# Side-chain swaps in a minibinder for ribonuclease P protein component 1

The target is ribonuclease P protein component 1 from Methanosarcina acetivorans, part of the enzyme that trims transfer RNA precursors. The site spans strands, loops and a short helical stretch, mixing hydrophobic side chains with several glutamates.

Target sequence: MRSKVEILPSNLIFHELIGLEIKVINSTNPSLTGIRGRVINETKNMLVVENSQSRELKIPKADSEFLFRIPAELSEKGRRSDTFVKIQGNLLLSQPENRIKNIKKLRKWG

Starting binder, 86 residues: NKKREKELKELRRIIRKIQKPFRKIAKKRVKKGKLSGYEKYAIYREFHKEMREVLREFEENPKMTKEDAIKEFLKLFKKYLKKILQ

This is the structural model for those sequences.
Amino acid sequence: MRSKVEILPSNLIFHELIGLEIKVINSTNPSLTGIRGRVINETKNMLVVENSQSRELKIPKADSEFLFRIPAELSEKGRRSDTFVKIQGNLLLSQPENRIKNIKKLRKWG
Amino acid sequence: NKKREKELKELRRIIRKIQKPFRKIAKKRVKKGKLSGYEKYAIYREFHKEMREVLREFEENPKMTKEDAIKEFLKLFKKYLKKILQ
């Protein structure tokens, strides 16, 4: 049996980010603010984003706030329109399989 | 062990050096209509995942050398390159 894990704002930080649309909405480096595109790669500390012009931009995960678009087709229950989730980049440090361990250190998820 | 940690950092660097030219080739294939954008992102996800699995094996298996891991990275590169060139 195969089932698809529903992507929710509360569990987004545990999912593979490659393929998701993002926008940098705040950053300590203002030249990063407003960058948008799809995640094509990530390392412990960096996201690599492909913009609409097919340029690859490396964005530090730390010190930026990201807006993720969760398409409606990825949400099974309570489906409505697309959902937009703001995530502090410090929560995205490491690879997805390692982030569950880091998140346990936050109060109730923060 | 500090030598092992240094080797792990080097392997992570090698992964990035392999992935960049891979993405260049895949983007060309999409531009030529030989690969869809959806397929491109799906392939990136799987390639990245398998490379991380090799890295985890290196971390967990003291008998696996740095050279063994590099060999596995190159096998994965060839595997996924065939997928985007077909």
């Amino acid at each position: 049996m195969r089932s698809k894990v529903e992507i929710l704002p509360s569990n987004l930080i545990f999912h593979e980010l490659i393929g998701l649309e993002i926008k940098v909405i705040n950053s300590t480096n203002p030249s990063l603010t407003g960058i948008r595109g799809r995640v094509i790669n990530e390392t412990k500390n960096m996201l690599v984003v492909e913009n609409s012009q097919s340029r690859e931009l490396k964005i530090p995960k730390a010190d930026s706030e990201f807006l993720f678009r969760i398409p409606a087709e990825l949400s099974e229950k309570g489906r409505r329109s697309d959902t937009f989730v703001k995530i502090q980049g410090n929560l995205l440090l490491s690879q997805p399989e390692n982030r569950i361990k880091n998140i346990k250190k936050l109060r109730k998820w923060g | 062990n500090k030598k092992r940690e240094k080797e792990l950092k080097e392997l992570r660097r090698i992964i990035r050096k392999i992935q960049k030219p891979f993405r260049k080739i895949a983007k060309k294939r999409v531009k030529k209509g030989k690969l869809s954008g959806y397929e491109k992102y799906a392939i990136y996800r799987e390639f990245h995942k398998e490379m991380r699995e090799v890295l985890r094996e290196f971390e967990e298996n003291p008998k696996m050398t740095k050279e063994d891991a590099i060999k596995e990275f190159l096998k994965l590169f060839k595997k996924y390159l065939k997928k985007i060139l077909q």

Complexes of the two proteins are modeled, so every structure and binding outcome here is a prediction, not a measurement. The binder meets the target with helices 1 and 2. Each step makes one or two swaps in the parent sequence, the best design so far, and is judged against it.

## Step 1: Y44P

Q: Binder Y44, on helix 2, rests against target I40. What does Y44P do?

A: Predicted affinity is about the same, and the parent sequence stays. P44 has no lasting contact, and the binder shifts, losing links to target N41, S54 and E56 while its R12 reaches target Q95 and E97. Proline usually strains a helix, but the new contacts may compensate.

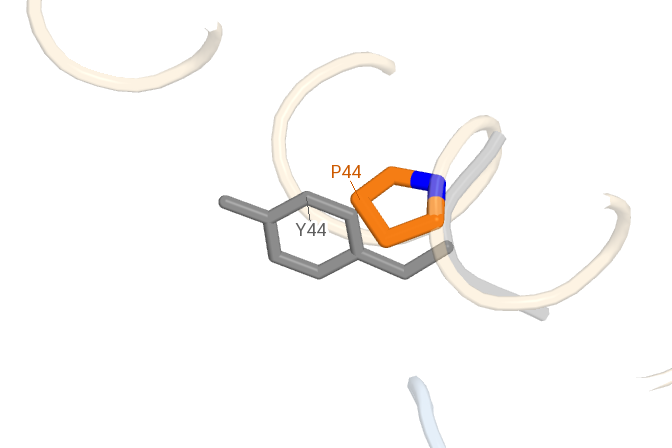
Y44P with the old binder laid onto the new pose, old side chain gray and new orange; target residues, blue in other close-ups, are too distant to draw. Only one of the repeated predictions is pictured each time, with dashes for its possible hydrogen bonds; the description keeps to bonds found in a majority of the models.

## Step 2: Q19Y

Q: On helix 1, binder Q19 hydrogen-bonds to target N41. How does Q19Y fare?

A: Predicted affinity is far lower, so the swap is dropped. The binder cannot be placed reliably. The aromatic ring may fit poorly where a slim amide sat.

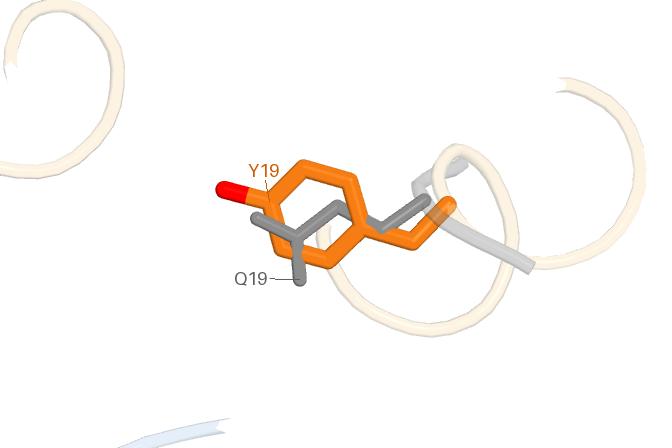
Q19Y with the old binder overlaid on the new pose and no target residue near enough to draw.

## Step 3: Q19L

Q: Leucine is closer to glutamine in size. What if Q19L replaces the binder's hydrogen-bond partner for target N41?

A: This swap also gives much lower predicted affinity and is set aside. No trustworthy pose emerges. Both replacements remove the amide, suggesting that its polar character matters here.

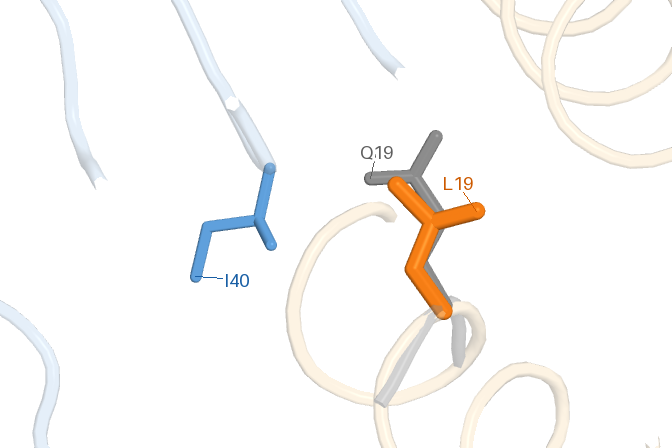
Q19L beside target I40, with the old binder overlaid on the new pose.

## Step 4: K27L and Y44I

Q: Binder K27, on helix 1, forms a salt bridge with target E56 and bonds to the backbone of target S54, while binder Y44 touches target I40. What follows from K27L with Y44I?

A: The pair is discarded, its predicted affinity being far lower. The pose is uncertain. Losing a positive charge beside a glutamate could contribute, but neither swap is tested alone.

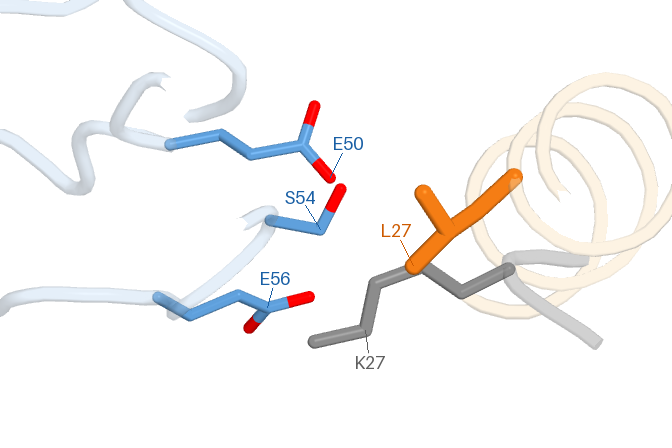
K27L with target E50, S54 and E56.

## Step 5: Y41E

Q: Binder Y41, on helix 2, lies across target G19, R38 and I40 and hydrogen-bonds to target E50. What is the effect of Y41E?

A: Predicted affinity is much lower, and tyrosine stays. There is no dependable pose to inspect, but glutamate plausibly gives up the ring's packing and repels target E50.

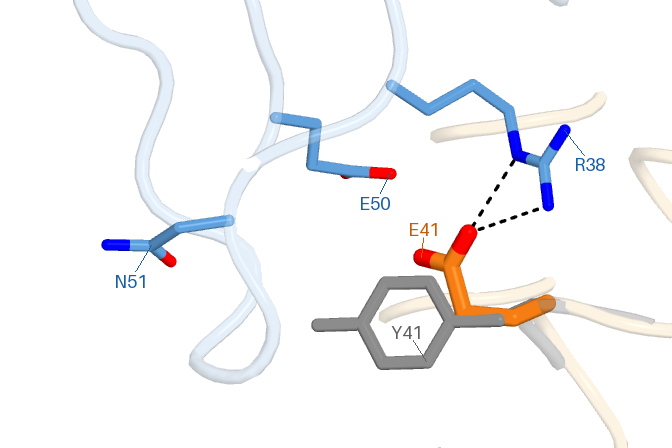
Y41E with target R38, E50 and N51, the old binder overlaid on the new pose.

## Step 6: R52F

Q: Binder R52, on helix 2, makes salt bridges with target E16 and E97 and touches target Q95. What happens with R52F?

A: Predicted affinity is far higher, and this becomes the parent sequence. F52 sits against target P96 and E97. The binder shifts, bringing its R12 to target Q95 and E97 while giving up hydrogen bonds to target N41 and S54. Aromatic rings pack well against proline, which may be worth more than salt bridges that compete with water.

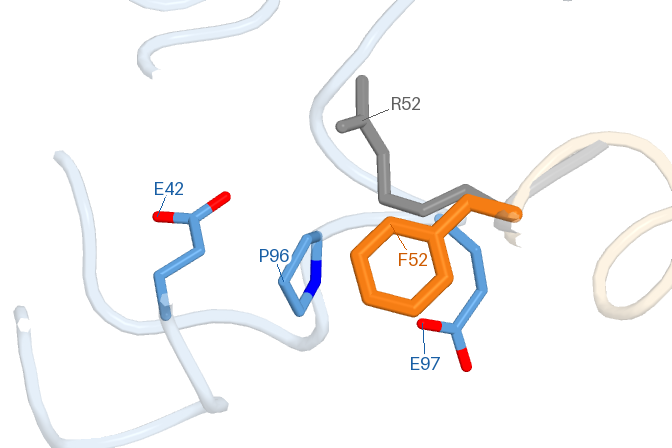
R52F with target E42, P96 and E97, the old binder overlaid on the new pose.

## Step 7: Q19L

Q: Binder Q19 now only grazes target N41. What does Q19L do in this setting?

A: Once more, predicted affinity is far lower, so glutamine remains. The binder has no reliable placement, and the loss of so faint a contact does not explain why.

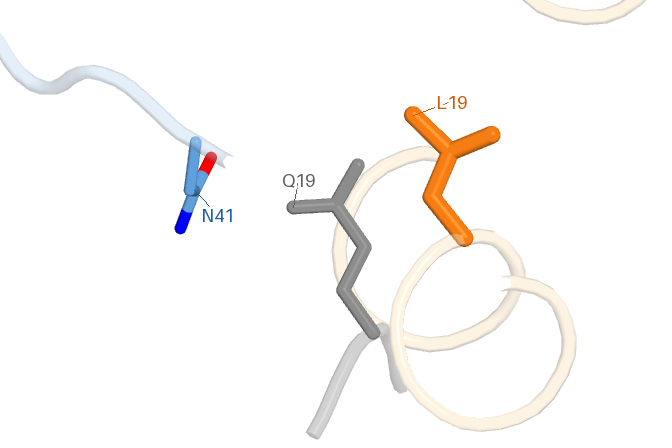
Q19L with target N41.

## Step 8: G37K and Y38D

Q: On helix 2, binder G37 has no regular partner and binder Y38 just brushes target E73. How do G37K and Y38D fare together?

A: Predicted affinity is higher, and both join the parent sequence. Binder D38 forms a salt bridge with target R38, and binder K37 lightly touches target S52, while contacts with target L106 and W109 disappear. The charge pair may help, as may replacing a flexible glycine in a helix, but the effects cannot be separated.

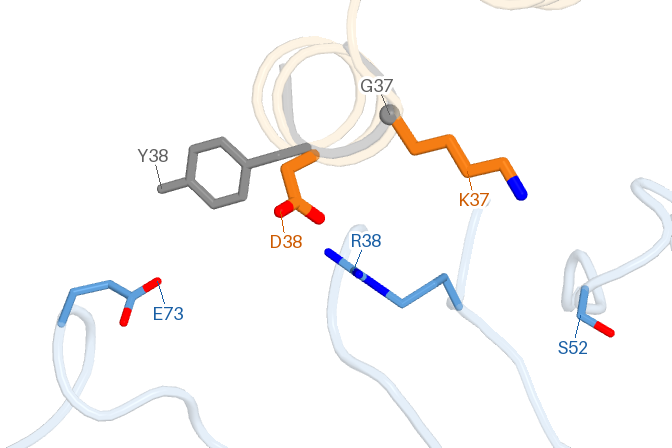
G37K and Y38D with target R38, S52 and E73.

## Step 9: R56I

Q: Binder R56, on helix 2, hydrogen-bonds to the backbone of target I100. What comes of R56I?

A: Much lower predicted affinity rules it out. The binder adopts a different pose, with its I56 against target V5. Isoleucine's side chain cannot hydrogen-bond, so an anchor may have been lost.

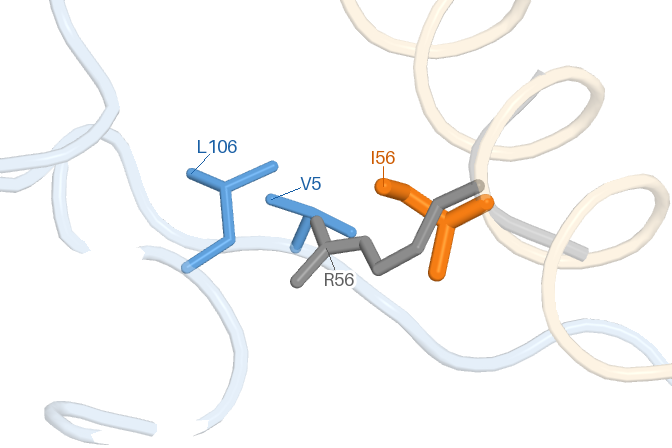
R56I with target V5 and L106, the old binder overlaid on the new pose.

## Step 10: R56N

Q: What if R56N puts a short polar side chain where the binder's arginine reaches target I100?

A: Predicted affinity is lower, and arginine stays. N56 touches target E97 and bonds to its backbone. Binder E59 pairs with target K101, while binder K49 loses its packing against target E16. Keeping a backbone bond may explain why asparagine costs less than isoleucine.

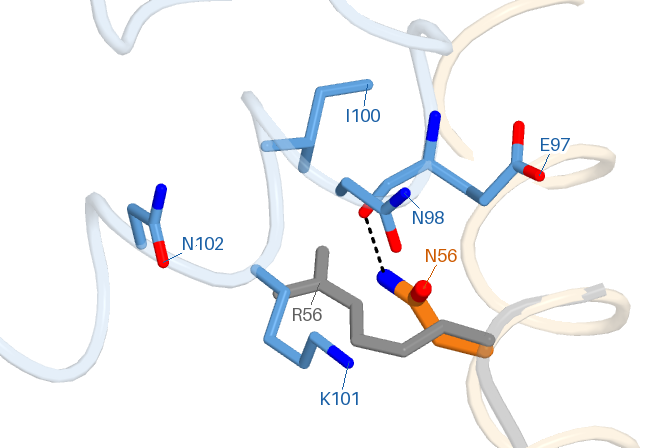
R56N with target E97, N98, I100, K101 and N102.

## Step 11: K49R

Q: Binder K49, on helix 2, meets target E16 through packing and a backbone hydrogen bond. How does K49R compare?

A: Predicted affinity is essentially unchanged, so the parent sequence stands. R49 keeps both contacts, which suggests either long, basic residue serves. New contacts with target M1 and E97 may be offset by the arginine's closeness to the positive target K4.

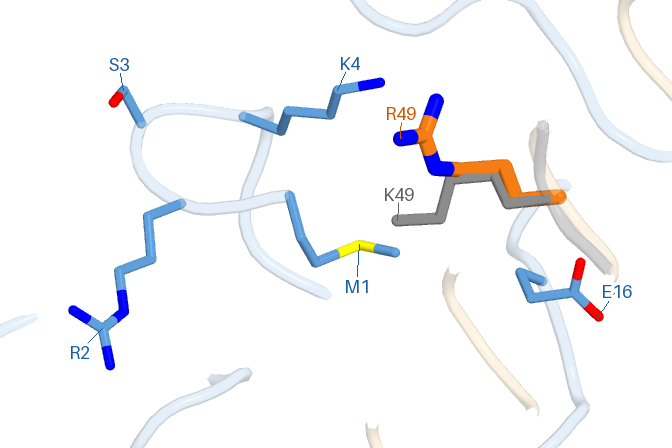
K49R with target M1, R2, S3, K4 and E16.

## Step 12: Y41H

Q: Binder Y41 now leans on target R38, I40 and E50, hydrogen-bonding to the last. What does Y41H change?

A: The swap leaves predicted affinity about level and is not adopted. H41 still touches target R38 and bonds to target E50, though it leaves target I40. Unlike glutamate, histidine offers a ring and a hydrogen-bond donor, which may be the essentials.

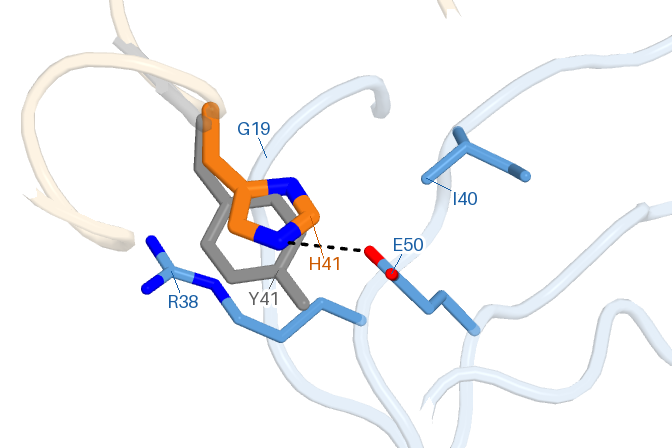
Y41H with target G19, R38, I40 and E50.

## Step 13: Y41T and H48L

Q: On helix 2, binder Y41 covers target R38, I40 and E50, while binder H48 touches target I18 and hydrogen-bonds to target E16. What do Y41T and H48L do together?

A: Predicted affinity is far lower, and neither is kept. The model settles on no convincing pose. Removing two hydrogen-bonding rings probably strips the center of the interface, though either swap could be responsible.

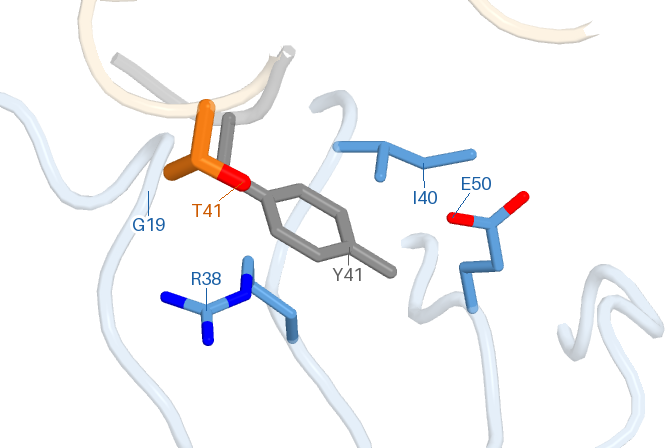
Y41T with target G19, R38, I40 and E50.

## Step 14: R45W

Q: Binder R45, on helix 2, lies along target E16 and I18 and hydrogen-bonds to the backbone of both. What is the result of R45W?

A: Arginine stays, because predicted affinity is much lower with tryptophan. W45 touches the same residues plus target R2, S3 and R107, but the backbone bonds vanish. Broader contact apparently cannot replace those well-aligned bonds.

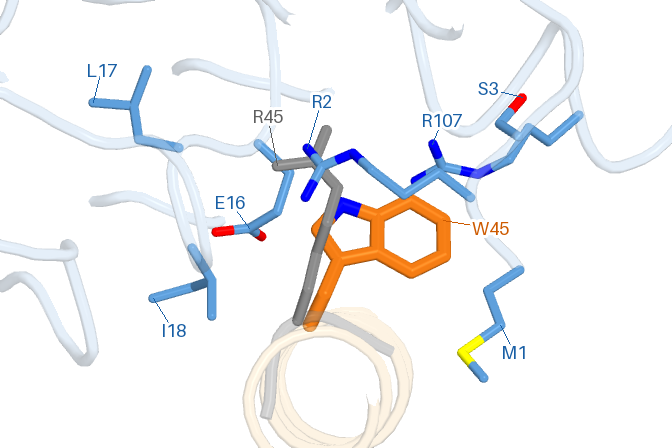
R45W with target M1, R2, S3, E16, L17, I18 and R107.

## Step 15: R16Q

Q: Binder R16, on helix 1, makes only glancing contact with target N41 and T43. How does R16Q fare?

A: Predicted affinity is higher, and the swap enters the parent sequence. Q16 hydrogen-bonds to target N41. The shorter, neutral amide seems better matched to this asparagine, as each can both donate and accept hydrogen bonds.

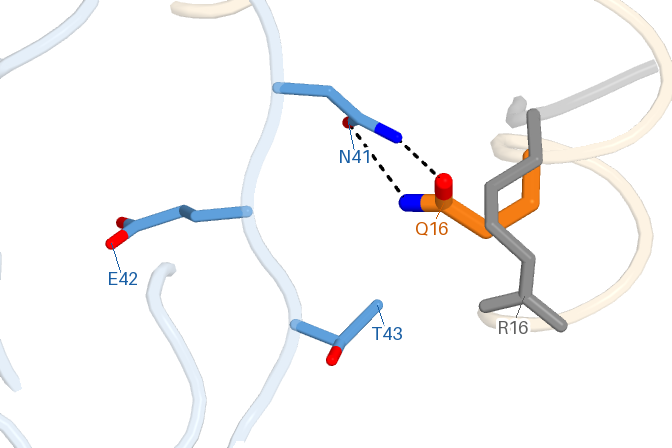
R16Q with target N41, E42 and T43.

## Step 16: R12H

Q: On helix 1, binder R12 touches and hydrogen-bonds to target Q95 and forms a salt bridge with target E97. What does R12H do?

A: Predicted affinity holds roughly steady, and the parent sequence is retained. H12 keeps the contacts with target Q95 and hydrogen-bonds to target E97, which may stand in for the salt bridge.

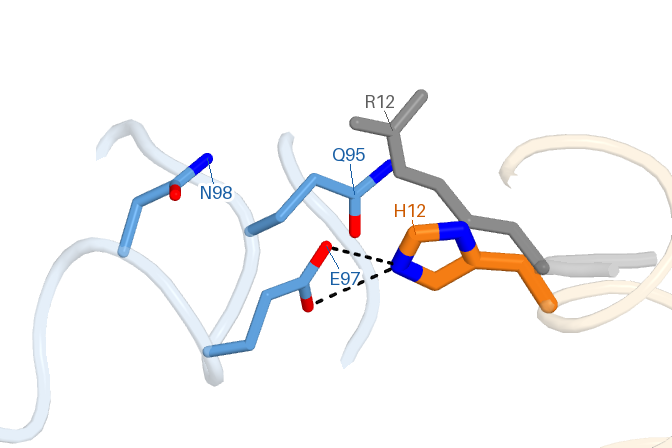
R12H with target Q95, E97 and N98.

## Step 17: L55I

Q: Binder L55, on helix 2, rests against target E97. What follows from L55I?

A: There is no real change in predicted affinity, so leucine remains. I55 makes the same contact, suggesting that either isomer supplies enough nonpolar surface. Elsewhere, contacts with target M1 and P96 appear and a hydrogen bond to target Q95 goes.

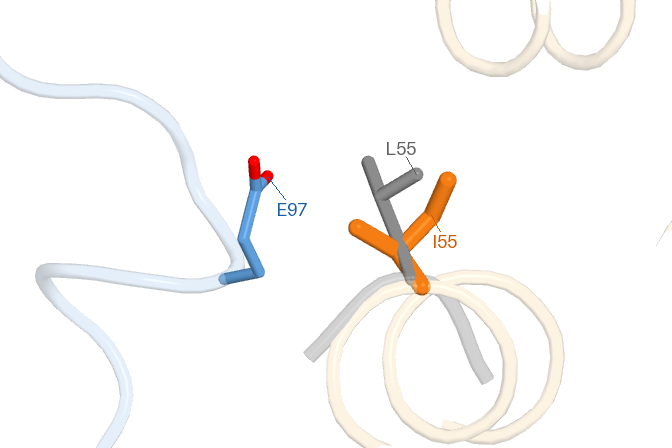
L55I with target E97.

## Step 18: R12Q and K27R

Q: On helix 1, binder R12 engages target Q95 and E97, and binder K27 pairs with target E56. What happens with R12Q and K27R?

A: Predicted affinity is far lower, and both are dropped. Q12 bonds to the backbone of target E97, while R27 bridges target E50 and E56. Binder F52 and L55 lose their hold on target E97. That disturbed packing may outweigh the added salt bridge, though neither swap can be singled out.

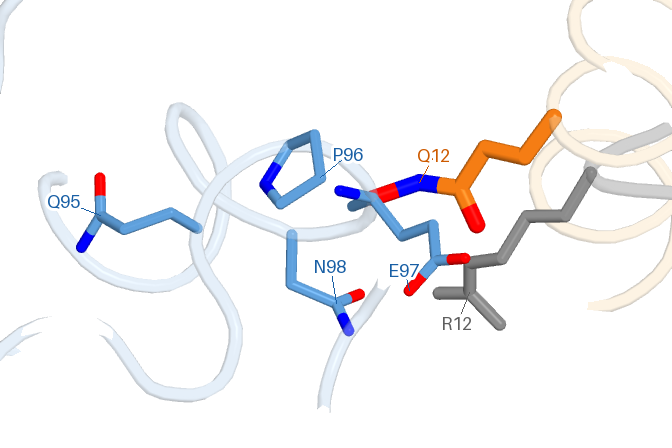
R12Q with target Q95, P96, E97 and N98.

## Step 19: E53Q and L55R

Q: On helix 2, binder E53 has no consistent partner and binder L55 touches target E97. How do E53Q and L55R fare?

A: The pair has lower predicted affinity and is not carried forward. Q53 hydrogen-bonds to target K104, and R55 forms a salt bridge with target E97. However, binder R12 loses its own bridge to that glutamate, and binder F52 leaves target P96. The new contacts may displace more useful ones.

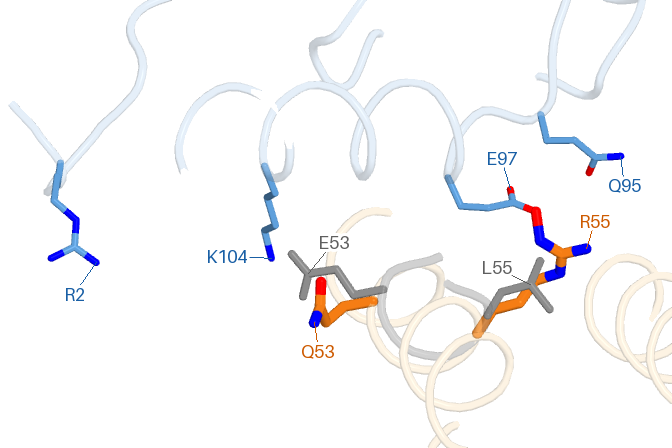
E53Q and L55R with target R2, Q95, E97 and K104.

## What this target wants from a binder

The best design of the series carries R16Q, G37K, Y38D and R52F. Its predicted affinity is far higher than the starting binder's, and its interface is modeled with confidence.

Final sequence: NKKREKELKELRRIIQKIQKPFRKIAKKRVKKGKLSKDEKYAIYREFHKEMFEVLREFEENPKMTKEDAIKEFLKLFKKYLKKILQ

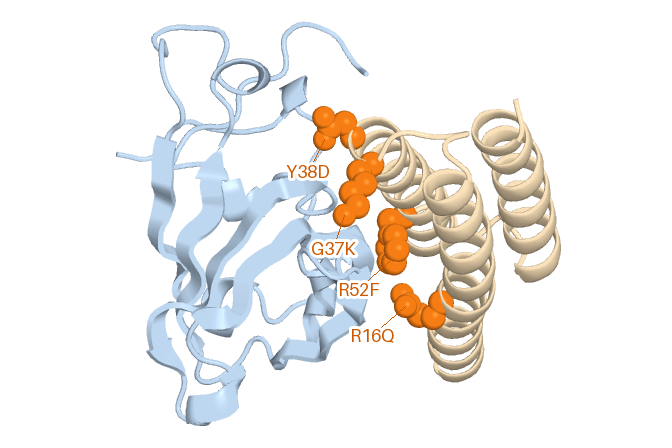
The whole final complex, with the target pale blue, the binder pale orange and side chains that differ from the start as orange spheres.

On binder helix 2, the predictions favor phenylalanine at 52 against target P96 and E97, a hydrogen-bonding ring at 41 facing target R38 and E50, and arginine at 45 for the backbone of target E16 and I18. Arginine is also preferred at binder position 56, although it has no steady contact in the final model. Binder K37 and D38 are favored as a pair, and either leucine or isoleucine suits position 55.

On binder helix 1, they favor glutamine at 16 for target N41, and at 19 for reasons the contacts leave unclear. Arginine or histidine at 12 serves target Q95 and E97. Binder K27 and H48 also contact the target, but are changed only in paired swaps, so their individual worth is uncertain.

The predictions disfavor an acid at binder position 41, hydrophobic replacements at 19, 45 or 56, and added salt bridges that come at the expense of packing around target P96 and E97.